Mutating a nanobody against a Borrelia acylphosphatase

The starting design is a 117-residue nanobody that sits across a helix and a neighboring strand of acylphosphatase from Borrelia garinii subsp. bavariensis, holding on mainly through its CDR2 and CDR3 loops. All structures and effects described here come from computational prediction, not measurement, and may not reflect real binding.

Target sequence: MYKQQYFISGKVQGVGFRFFTEQIANNMKLKGFVKNLNDGRVEIVAFFNTNEQMKKFEKLLKNGNKYSNIENIEKKTLDENYPFQFNNFKIYY

Starting nanobody: QVQLVESGGGLVQAGGSLRLSCAASGITVSSYIMAWYRQDPGKQRALVARIYWGGSTYYDDSVKGRFTISRDNAKNTVHLQMNSLKPEDTAVYYCNARDTLYDADYWGQGTQVTVSS

Folding the sequences together gives this model.
Amino acid sequence: MYKQQYFISGKVQGVGFRFFTEQIANNMKLKGFVKNLNDGRVEIVAFFNTNEQMKKFEKLLKNGNKYSNIENIEKKTLDENYPFQFNNFKIYY
Amino acid sequence: QVQLVESGGGLVQAGGSLRLSCAASGITVSSYIMAWYRQDPGKQRALVARIYWGGSTYYDDSVKGRFTISRDNAKNTVHLQMNSLKPEDTAVYYCNARDTLYDADYWGQGTQVTVSS
């Protein structure tokens, strides 16, 4: 089980990026969320069963949608004490 | 082994054009943020143009409308089309490949561009 937190910088808010992320995650049956942050970044939390699934998601994420400009992706591994569980992947507000 | 090899530099008169190329091996250019930097003698490298993972671009104000960065995924190359060249564009130009997700940062050896008045 891979539990990852991503912080996405660039032109990523107001351009359909959260919807794009949700579509990828749902097609891959991932659990977690995507959320706009007040500092202009986008936060993504996603749980993966395999390293290959994680790398596929990351490759799709890097491509972005037509309107986004992804300048930086910061990745942090969440530990086993991360308190939240998910049964689907949703946009949080 | 990652290698970035720049080509296409040289001497050109003001108002002329050059096309720089960056051939990549050991990486796939579509998986990296690709950029061109330039360096004047005694100064730090300065960002000229960048192409992000999704294909959107950034240009320094001094080159907007004159320079175009592009990516050829099939040939695994990145280009900088440099039009309306000015003497102040004289510099060594470097290709850069960056993947912040994995802290990857690769540089070419540079190609000299000299614009005469």
């Amino acid at each position: 089980m891979y539990k990852q937190q991503y912080f996405i910088s660039g032109k990523v808010q107001g351009v359909g990026f959260r919807f794009f992320t949700e579509q990828i995650a749902n097609n891959m049956k991932l659990k977690g969320f995507v959320k706009n942050l007040n500092d202009g970044r986008v936060e993504i939390v996603a749980f993966f069963n395999t390293n290959e699934q994680m790398k596929k998601f990351e490759k799709l994420l890097k491509n972005g949608n037509k309107y986004s400009n992804i300048e930086n992706i910061e990745k942090k591994t969440l530990d086993e004490n991360y308190p939240f569980q998910f049964n689907n992947f949703k946009i949080y507000y | 082994q990652v290698q970035l090899v720049e080509s296409g530099g040289g001497l050109v008169q003001a108002g002329g054009s050059l096309r720089l190329s960056c051939a990549a091996s050991g990486i796939t250019v579509s998986s990296y943020i690709m950029a061109w930097y330039r360096q004047d003698p005694g100064k730090q490298r300065a960002l000229v143009a960048r192409i992000y993972w999704g294909g959107s671009t950034y240009y320094d104000d001094s080159v907007k409308g004159r320079f175009t960065i592009s990516r050829d995924n099939a040939k695994n190359t990145v280009h900088l089309q440099m039009n309306s060249l000015k003497p102040e564009d004289t510099a060594v130009y470097y290709c850069n490949a960056r993947d912040t997700l994995y802290d990857a940062d690769y540089w070419g050896q540079g190609t000299q561009v000299t614009v005469s008045s």

Residues are numbered sequentially along each chain, not by an antibody scheme. In CDR2, Tyr52 rests on the target's Ile70 and Glu71, Trp53 spans its Lys62, Ile70 and Ile73, and Ser56 hydrogen bonds to its Asn69. In CDR3, Asp99 and Tyr102 meet the helix, while Thr100 and Leu101 reach the strand. Each variant carries one mutation in the binder and is compared with the reference, the best design up to that point.

The complex between the target and the tyrosine 52 to phenylalanine variant is predicted to be far tighter than the starting one. The ring, now without its hydroxyl, stays against the target's Glu71 but leaves Ile70, and the binder's Leu101 loses touch with the target's Tyr6 and Lys75. These losses do not explain the gain, though the hydroxyl may have been costly to bury. Phe52 goes into the reference.

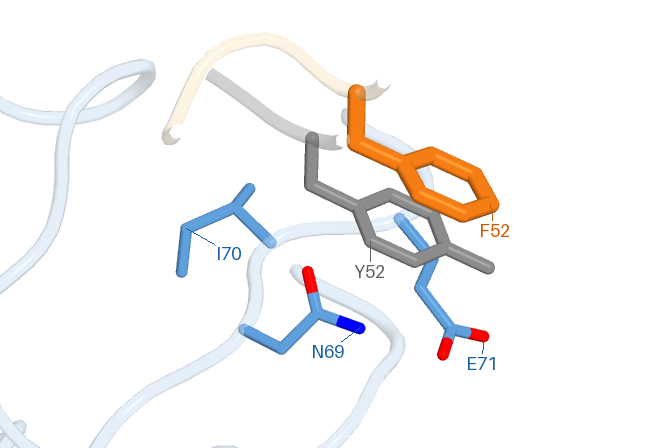
Tyrosine 52 to phenylalanine beside the target's Asn69, Ile70 and Glu71, with the old side chain gray, the new one orange and target residues blue. Throughout, dashed lines are the polar contacts of just the one model drawn; a bond that most other predictions lack is treated as absent in the text.

Carrying tryptophan 53 to phenylalanine, the binder is expected to bind much worse than the reference. There, Trp53 lies against Lys62 on the target's helix and Ile70, Asn72 and Ile73 on its strand. The variant cannot be placed reliably on the target, which suggests that a single ring is too small to bridge the two.

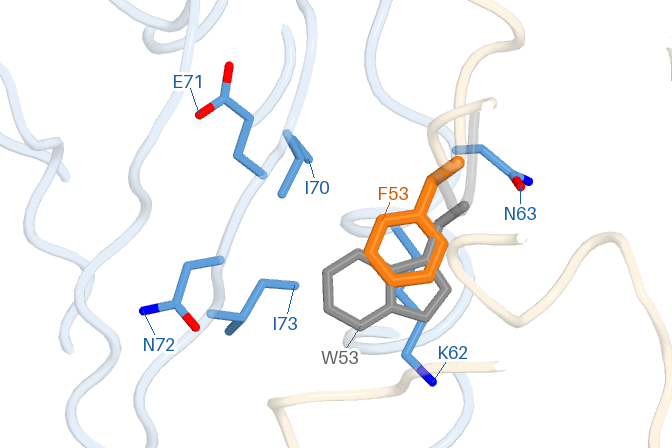
Tryptophan 53 to phenylalanine, with the target's Lys62, Ile70, Asn72 and Ile73.

The modelled affinity of the threonine 100 to serine variant comes out far behind the reference. Serine keeps the hydrogen bonds to the target's Asn72 and the backbone of Ile73, but no longer nestles against Asn72. The binder's Leu101 regains the target's Tyr6 and Lys75, which does not compensate. Threonine's methyl group probably both fills space and holds the hydroxyl in position.

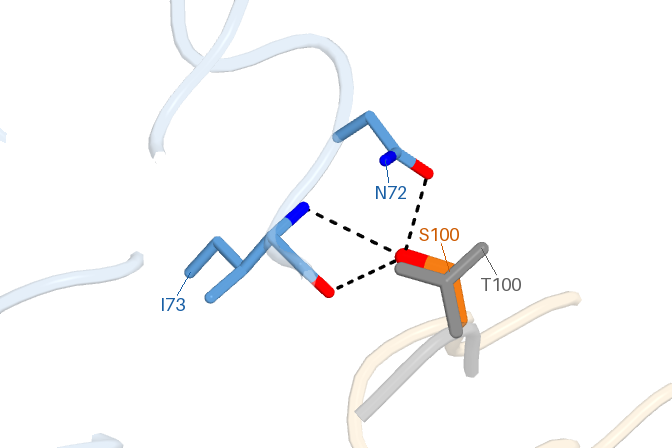
Threonine 100 to serine, next to the target's Asn72 and Ile73.

Changing serine 31 to arginine, in CDR1, greatly loosens the binder's predicted grip. Ser31 hydrogen bonds through its backbone to the target's Lys62, something arginine could do in principle, yet no convincing complex emerges. A long, positive side chain may be unwelcome so near a lysine.

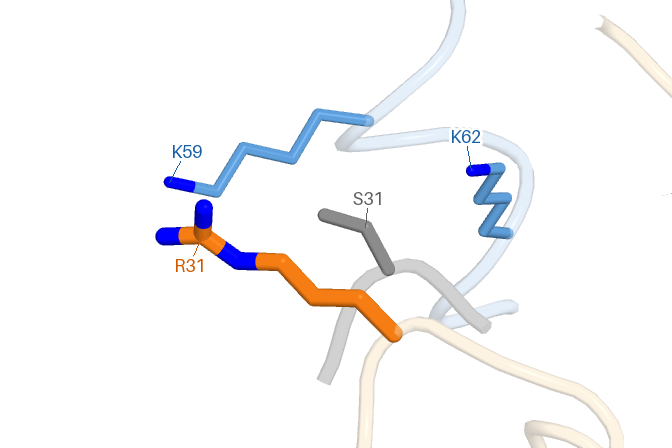
Serine 31 to arginine, near the target's Lys59 and Lys62.

The tyrosine 102 to histidine mutant should bind the target much less avidly than the reference. Tyr102 hydrogen bonds to the target's Glu58 and Lys75, and with histidine the binder's position becomes uncertain. Histidine can also make hydrogen bonds, but it is shorter and probably cannot reach the same partners.

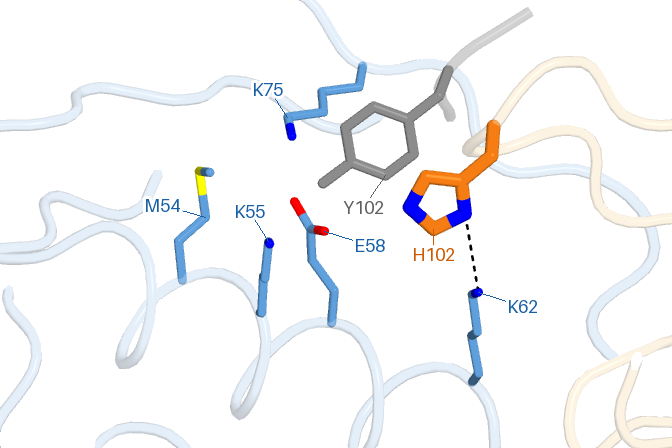
Tyrosine 102 to histidine, with the target's Lys55, Glu58 and Lys75.

With tyrosine 102 to phenylalanine in place, the binder is predicted to fall far short of the reference, and it finds no dependable seat on the target. Only the hydroxyl is removed, which points to the hydrogen bonds with the target's Glu58 and Lys75 as important. The same swap that helps at position 52 hurts here, where the hydroxyl has partners.

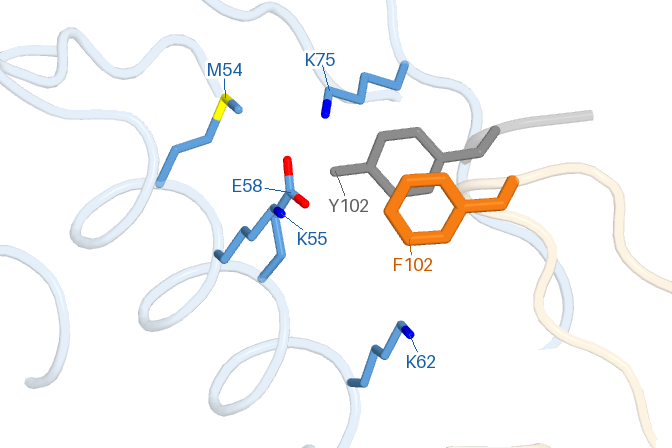
Tyrosine 102 to phenylalanine, beside the target's Glu58 and Lys75.

The complex with the glycine 54 to aspartate variant is computed to be far weaker than the reference. Gly54 only grazes the target's Lys62 and Asn63. An acid near that lysine might look attractive, but the variant yields no trustworthy arrangement. There may be no room for the side chain, or the loop may need a backbone shape that glycine adopts most easily.

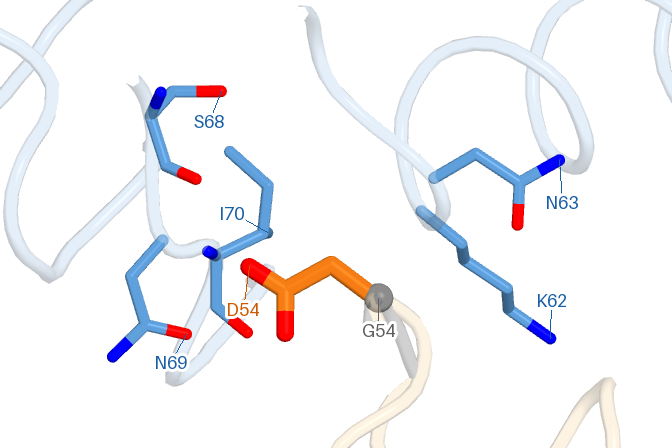
Glycine 54 to aspartate, laid onto the earlier design's pose, near the target's Lys62, Asn63 and Asn69.

Carrying tyrosine 102 to arginine, the binder is expected to bind far worse than the reference, and how it would dock is unclear. Arginine could pair with the target's Glu58, but it would bring a positive charge close to Lys55 and Lys75. It also cannot accept a hydrogen bond from a lysine, as the tyrosine hydroxyl can.

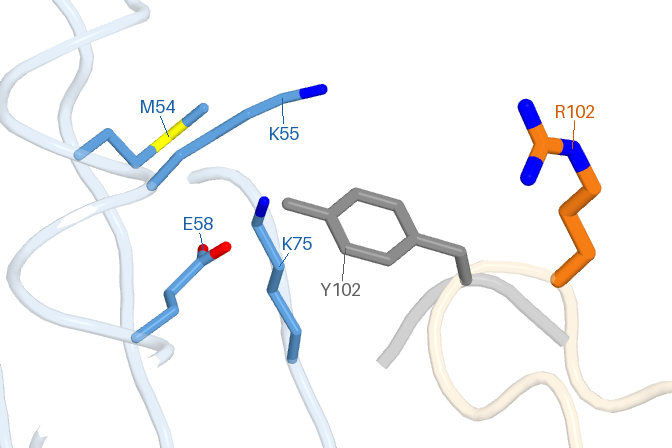
Tyrosine 102 to arginine, laid onto the earlier design's pose, with the target's Lys55, Glu58 and Lys75.

The predicted affinity of the isoleucine 33 to threonine variant trails the reference by a wide margin. Ile33, in CDR1, just brushes the target's Glu71, yet threonine leaves the binding geometry unresolved. So light a contact hardly explains the loss. Perhaps the isoleucine's greasy bulk supports the binder's own loops.

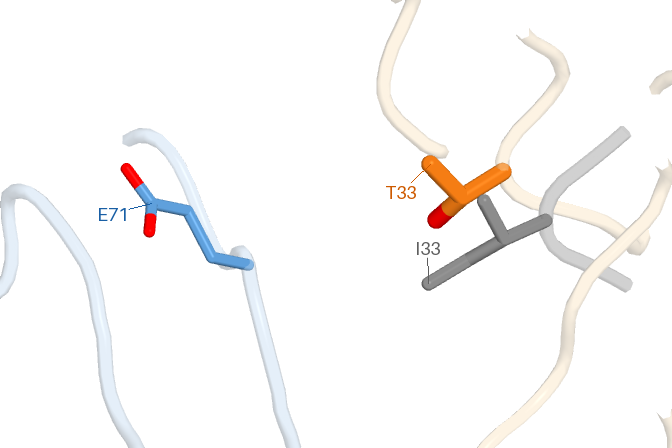
Isoleucine 33 to threonine, near the target's Glu71.

Altering tryptophan 53 to threonine sharply weakens the binder's modelled hold, and no clear docking position remains. A small polar side chain presumably leaves uncovered most of the surface that tryptophan occupies between the target's Lys62, Ile70 and Ile73.

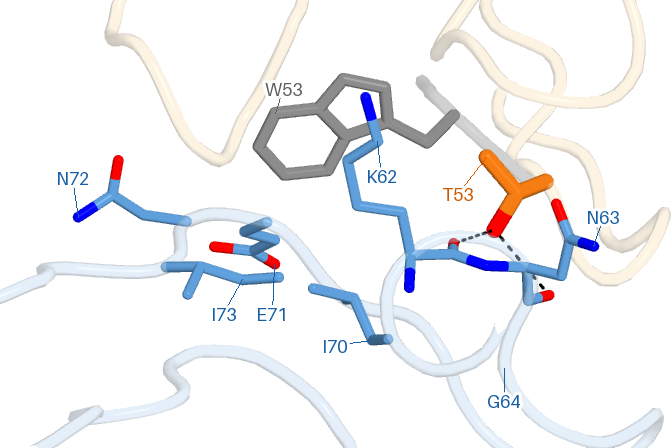
Tryptophan 53 to threonine, facing the target's Lys62 and Ile70 through Ile73.

The leucine 101 to isoleucine mutant should bind the target more avidly than the reference. Leucine sits against the target's Glu58, Lys62 and Ile73, and isoleucine keeps those contacts while adding Lys75. The two are the same size, so the gain likely comes from shape, with the branch closer to the backbone fitting better between helix and strand. Ile101 joins Phe52 in the reference.

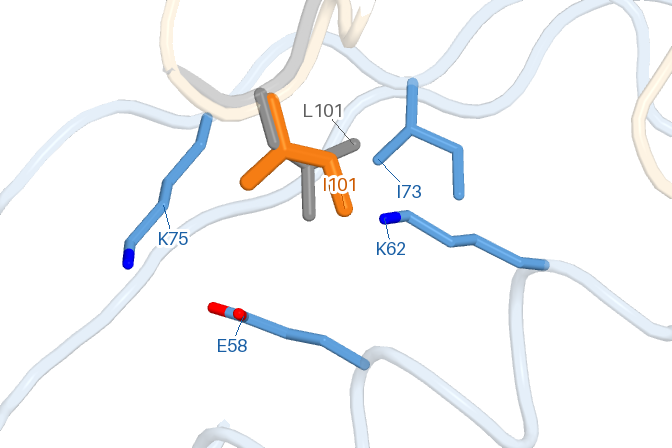
Leucine 101 to isoleucine, among the target's Glu58, Lys62, Ile73 and Lys75.

With isoleucine 101 to serine in place, the binder appears in the prediction to badly underperform the reference, and it has no well-defined place on the target. Although the target's Glu58, Lys62 and Lys75 end in charges, their stems are hydrocarbon and, together with Ile73, offer a greasy surface. Serine is probably too small and polar to use it.

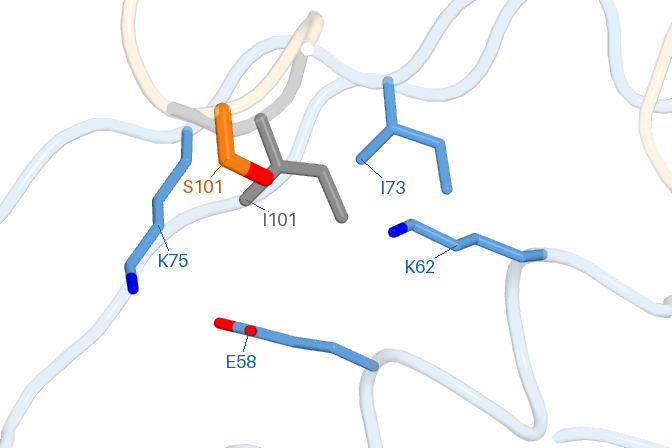
Isoleucine 101 to serine, laid onto the earlier design's pose, with the target's Glu58, Lys62, Ile73 and Lys75.

The complex between the target and the aspartate 99 to glutamate variant is predicted to be much looser than the reference. Asp99 forms a salt bridge with the target's Lys62. Glutamate keeps the charge, yet the complex can no longer be modelled with any certainty. Its extra carbon may push the acid out of position or crowd the loop.

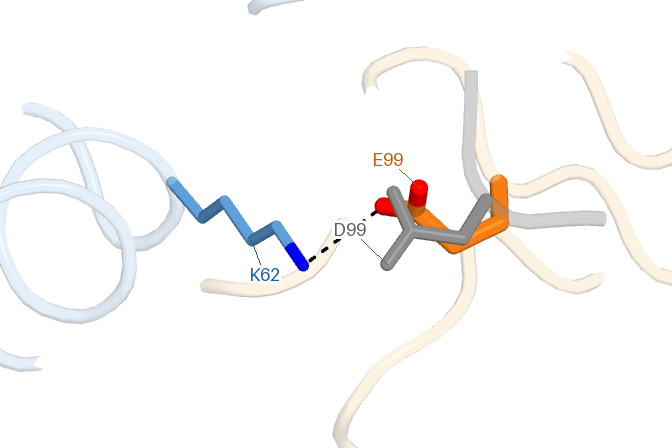
Aspartate 99 to glutamate, beside the target's Lys62.

Carrying tryptophan 53 to leucine, the binder is computed to bind far worse than the reference, again without a credible placement. Leucine is hydrophobic enough for the target's Ile70 and Ile73, but like phenylalanine and threonine it is smaller than tryptophan. Together these results suggest that the site needs the broad, flat double ring.

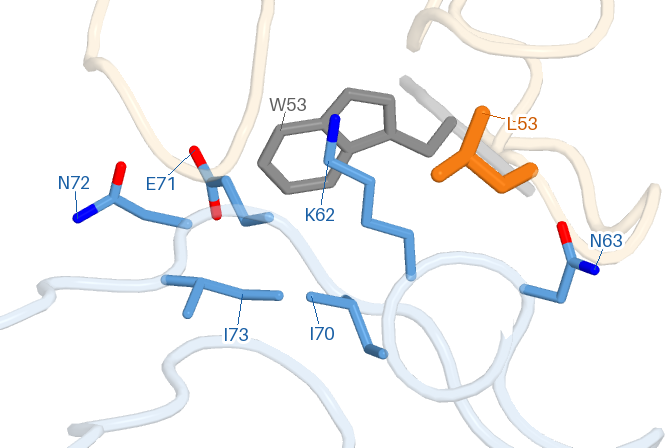
Tryptophan 53 to leucine, with the target's Lys62, Ile70, Asn72 and Ile73.

The expected affinity of the tyrosine 102 to asparagine variant comes out far below the reference. In the current reference, Tyr102 hydrogen bonds to the target's Lys55, Glu58 and Lys75 and leans on Lys55 and Glu58. Asparagine retains only a faint touch on Lys75. It is suitably polar, but apparently lacks the reach and surface that the ring provides.

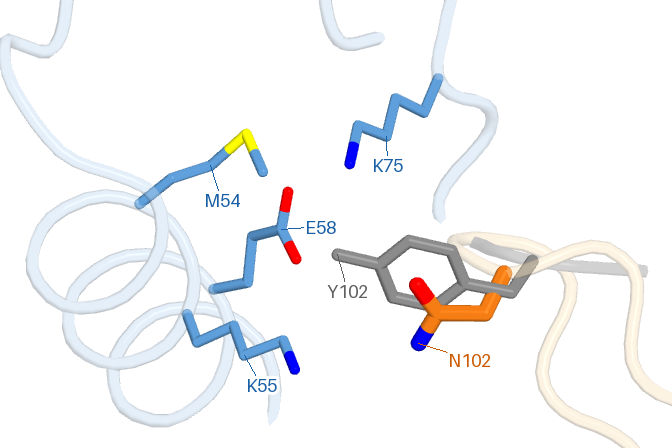
Tyrosine 102 to asparagine, near the target's Lys55, Glu58 and Lys75.

Mutating the binder's tyrosine 58 to asparagine tightens its predicted grip. Neither side chain at this CDR2 position makes lasting contact with the target, so the contacts offer no explanation. An indirect effect on the loop is possible. Asn58 is carried forward along with Phe52 and Ile101.

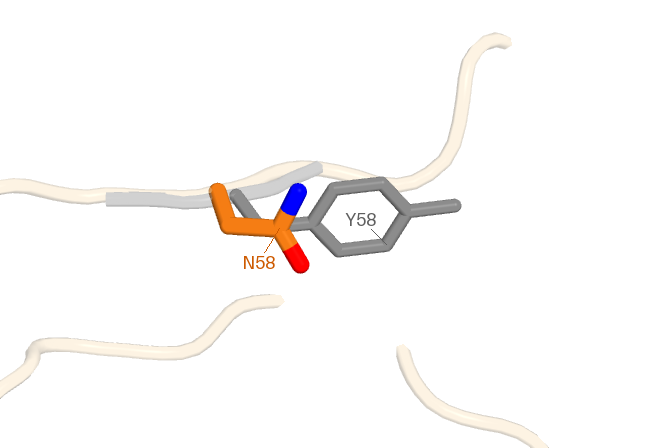
Tyrosine 58 to asparagine, with no target residue close enough to be drawn.

The serine 31 to lysine mutant should bind much less avidly than the reference. The backbone hydrogen bond to the target's Lys62 survives, while the binder's Tyr102 no longer rests on the target's Lys55. Since arginine also fares badly here, added positive charge or bulk near Lys62 is the likely trouble.

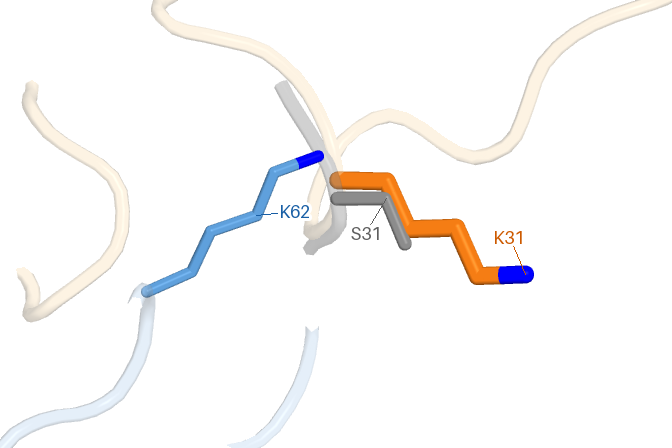
Serine 31 to lysine, next to the target's Lys62.

With isoleucine 101 to leucine restoring the original residue, the binder is modelled to lag far behind the reference. In this reference, Ile101 also makes a backbone-to-backbone hydrogen bond with the target's Ile73. Leucine loses that bond and the contact with Lys75, and the binder's Tyr102 stops leaning on the target's Lys55 and Glu58. Isoleucine, which favors an extended backbone, may help align this stretch of CDR3 with the strand.

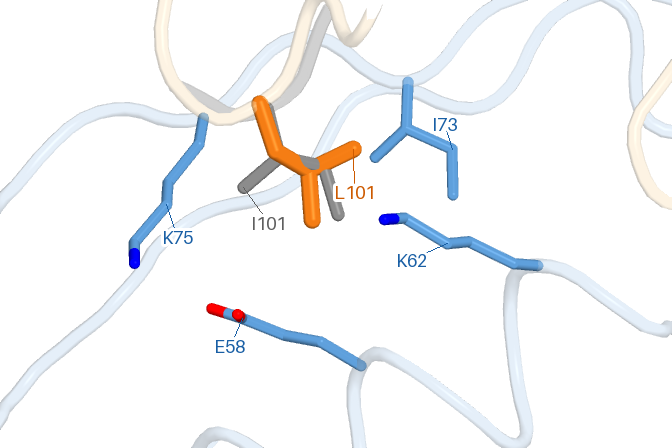
Isoleucine 101 to leucine, among the target's Glu58, Lys62, Ile73 and Lys75.

The complex with the phenylalanine 52 to leucine variant is predicted to be less tight than the reference. Both side chains lie against the target's Glu71, so the contacts alone do not separate them. A flat ring may cover the glutamate's stem better than a branched chain does.

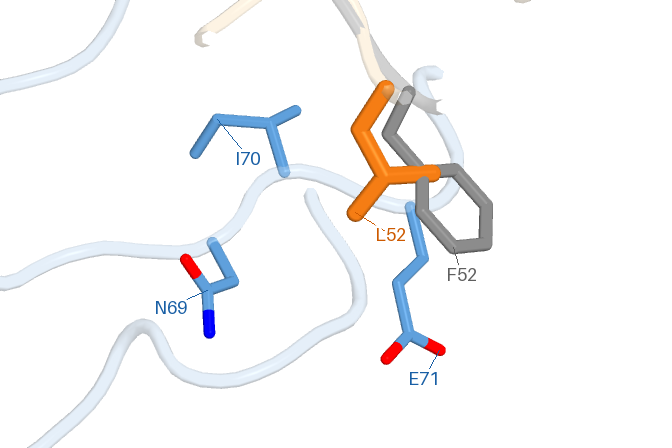
Phenylalanine 52 to leucine, beside the target's Asn69, Ile70 and Glu71.

The best design overall combines tyrosine 52 to phenylalanine, tyrosine 58 to asparagine and leucine 101 to isoleucine. It is predicted to bind far better than the starting nanobody, with a confidently modelled interface.

Final nanobody: QVQLVESGGGLVQAGGSLRLSCAASGITVSSYIMAWYRQDPGKQRALVARIFWGGSTNYDDSVKGRFTISRDNAKNTVHLQMNSLKPEDTAVYYCNARDTIYDADYWGQGTQVTVSS

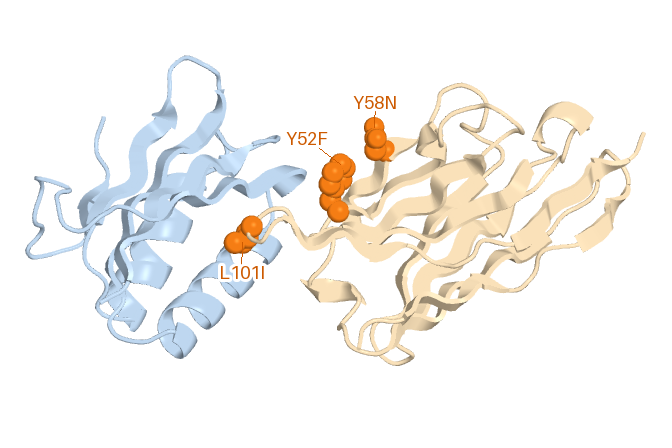
The whole final complex, with the target pale blue, the binder pale orange and the side chains that differ from the start as orange spheres.

Against this target, the predictions favor a binder that bridges helix and strand with closely fitted side chains. Trp53 supplies a broad ring across the target's Lys62, Ile70, Asn72 and Ile73. Ile101 brings a branched hydrophobic group to the target's Glu58, Lys62, Ile73 and Lys75, and Phe52 lays a ring without a hydroxyl on its Glu71. The favored polar contacts are just as particular: a short acid at position 99 for the target's Lys62, threonine at 100 for its Asn72 and Ile73 backbone, and tyrosine at 102 for its Glu58 and Lys75. Ser56, never varied, keeps its hydrogen bond to the target's Asn69.

Around that core, the predictions favor keeping Ser31, Ile33 and Gly54, and prefer asparagine to tyrosine at binder position 58 for reasons that remain unclear. They argue against long positive side chains at 31 or 102, an acid at 54, a longer acid at 99, smaller residues at 53, 100 or 101, and any loss of the Tyr102 hydroxyl.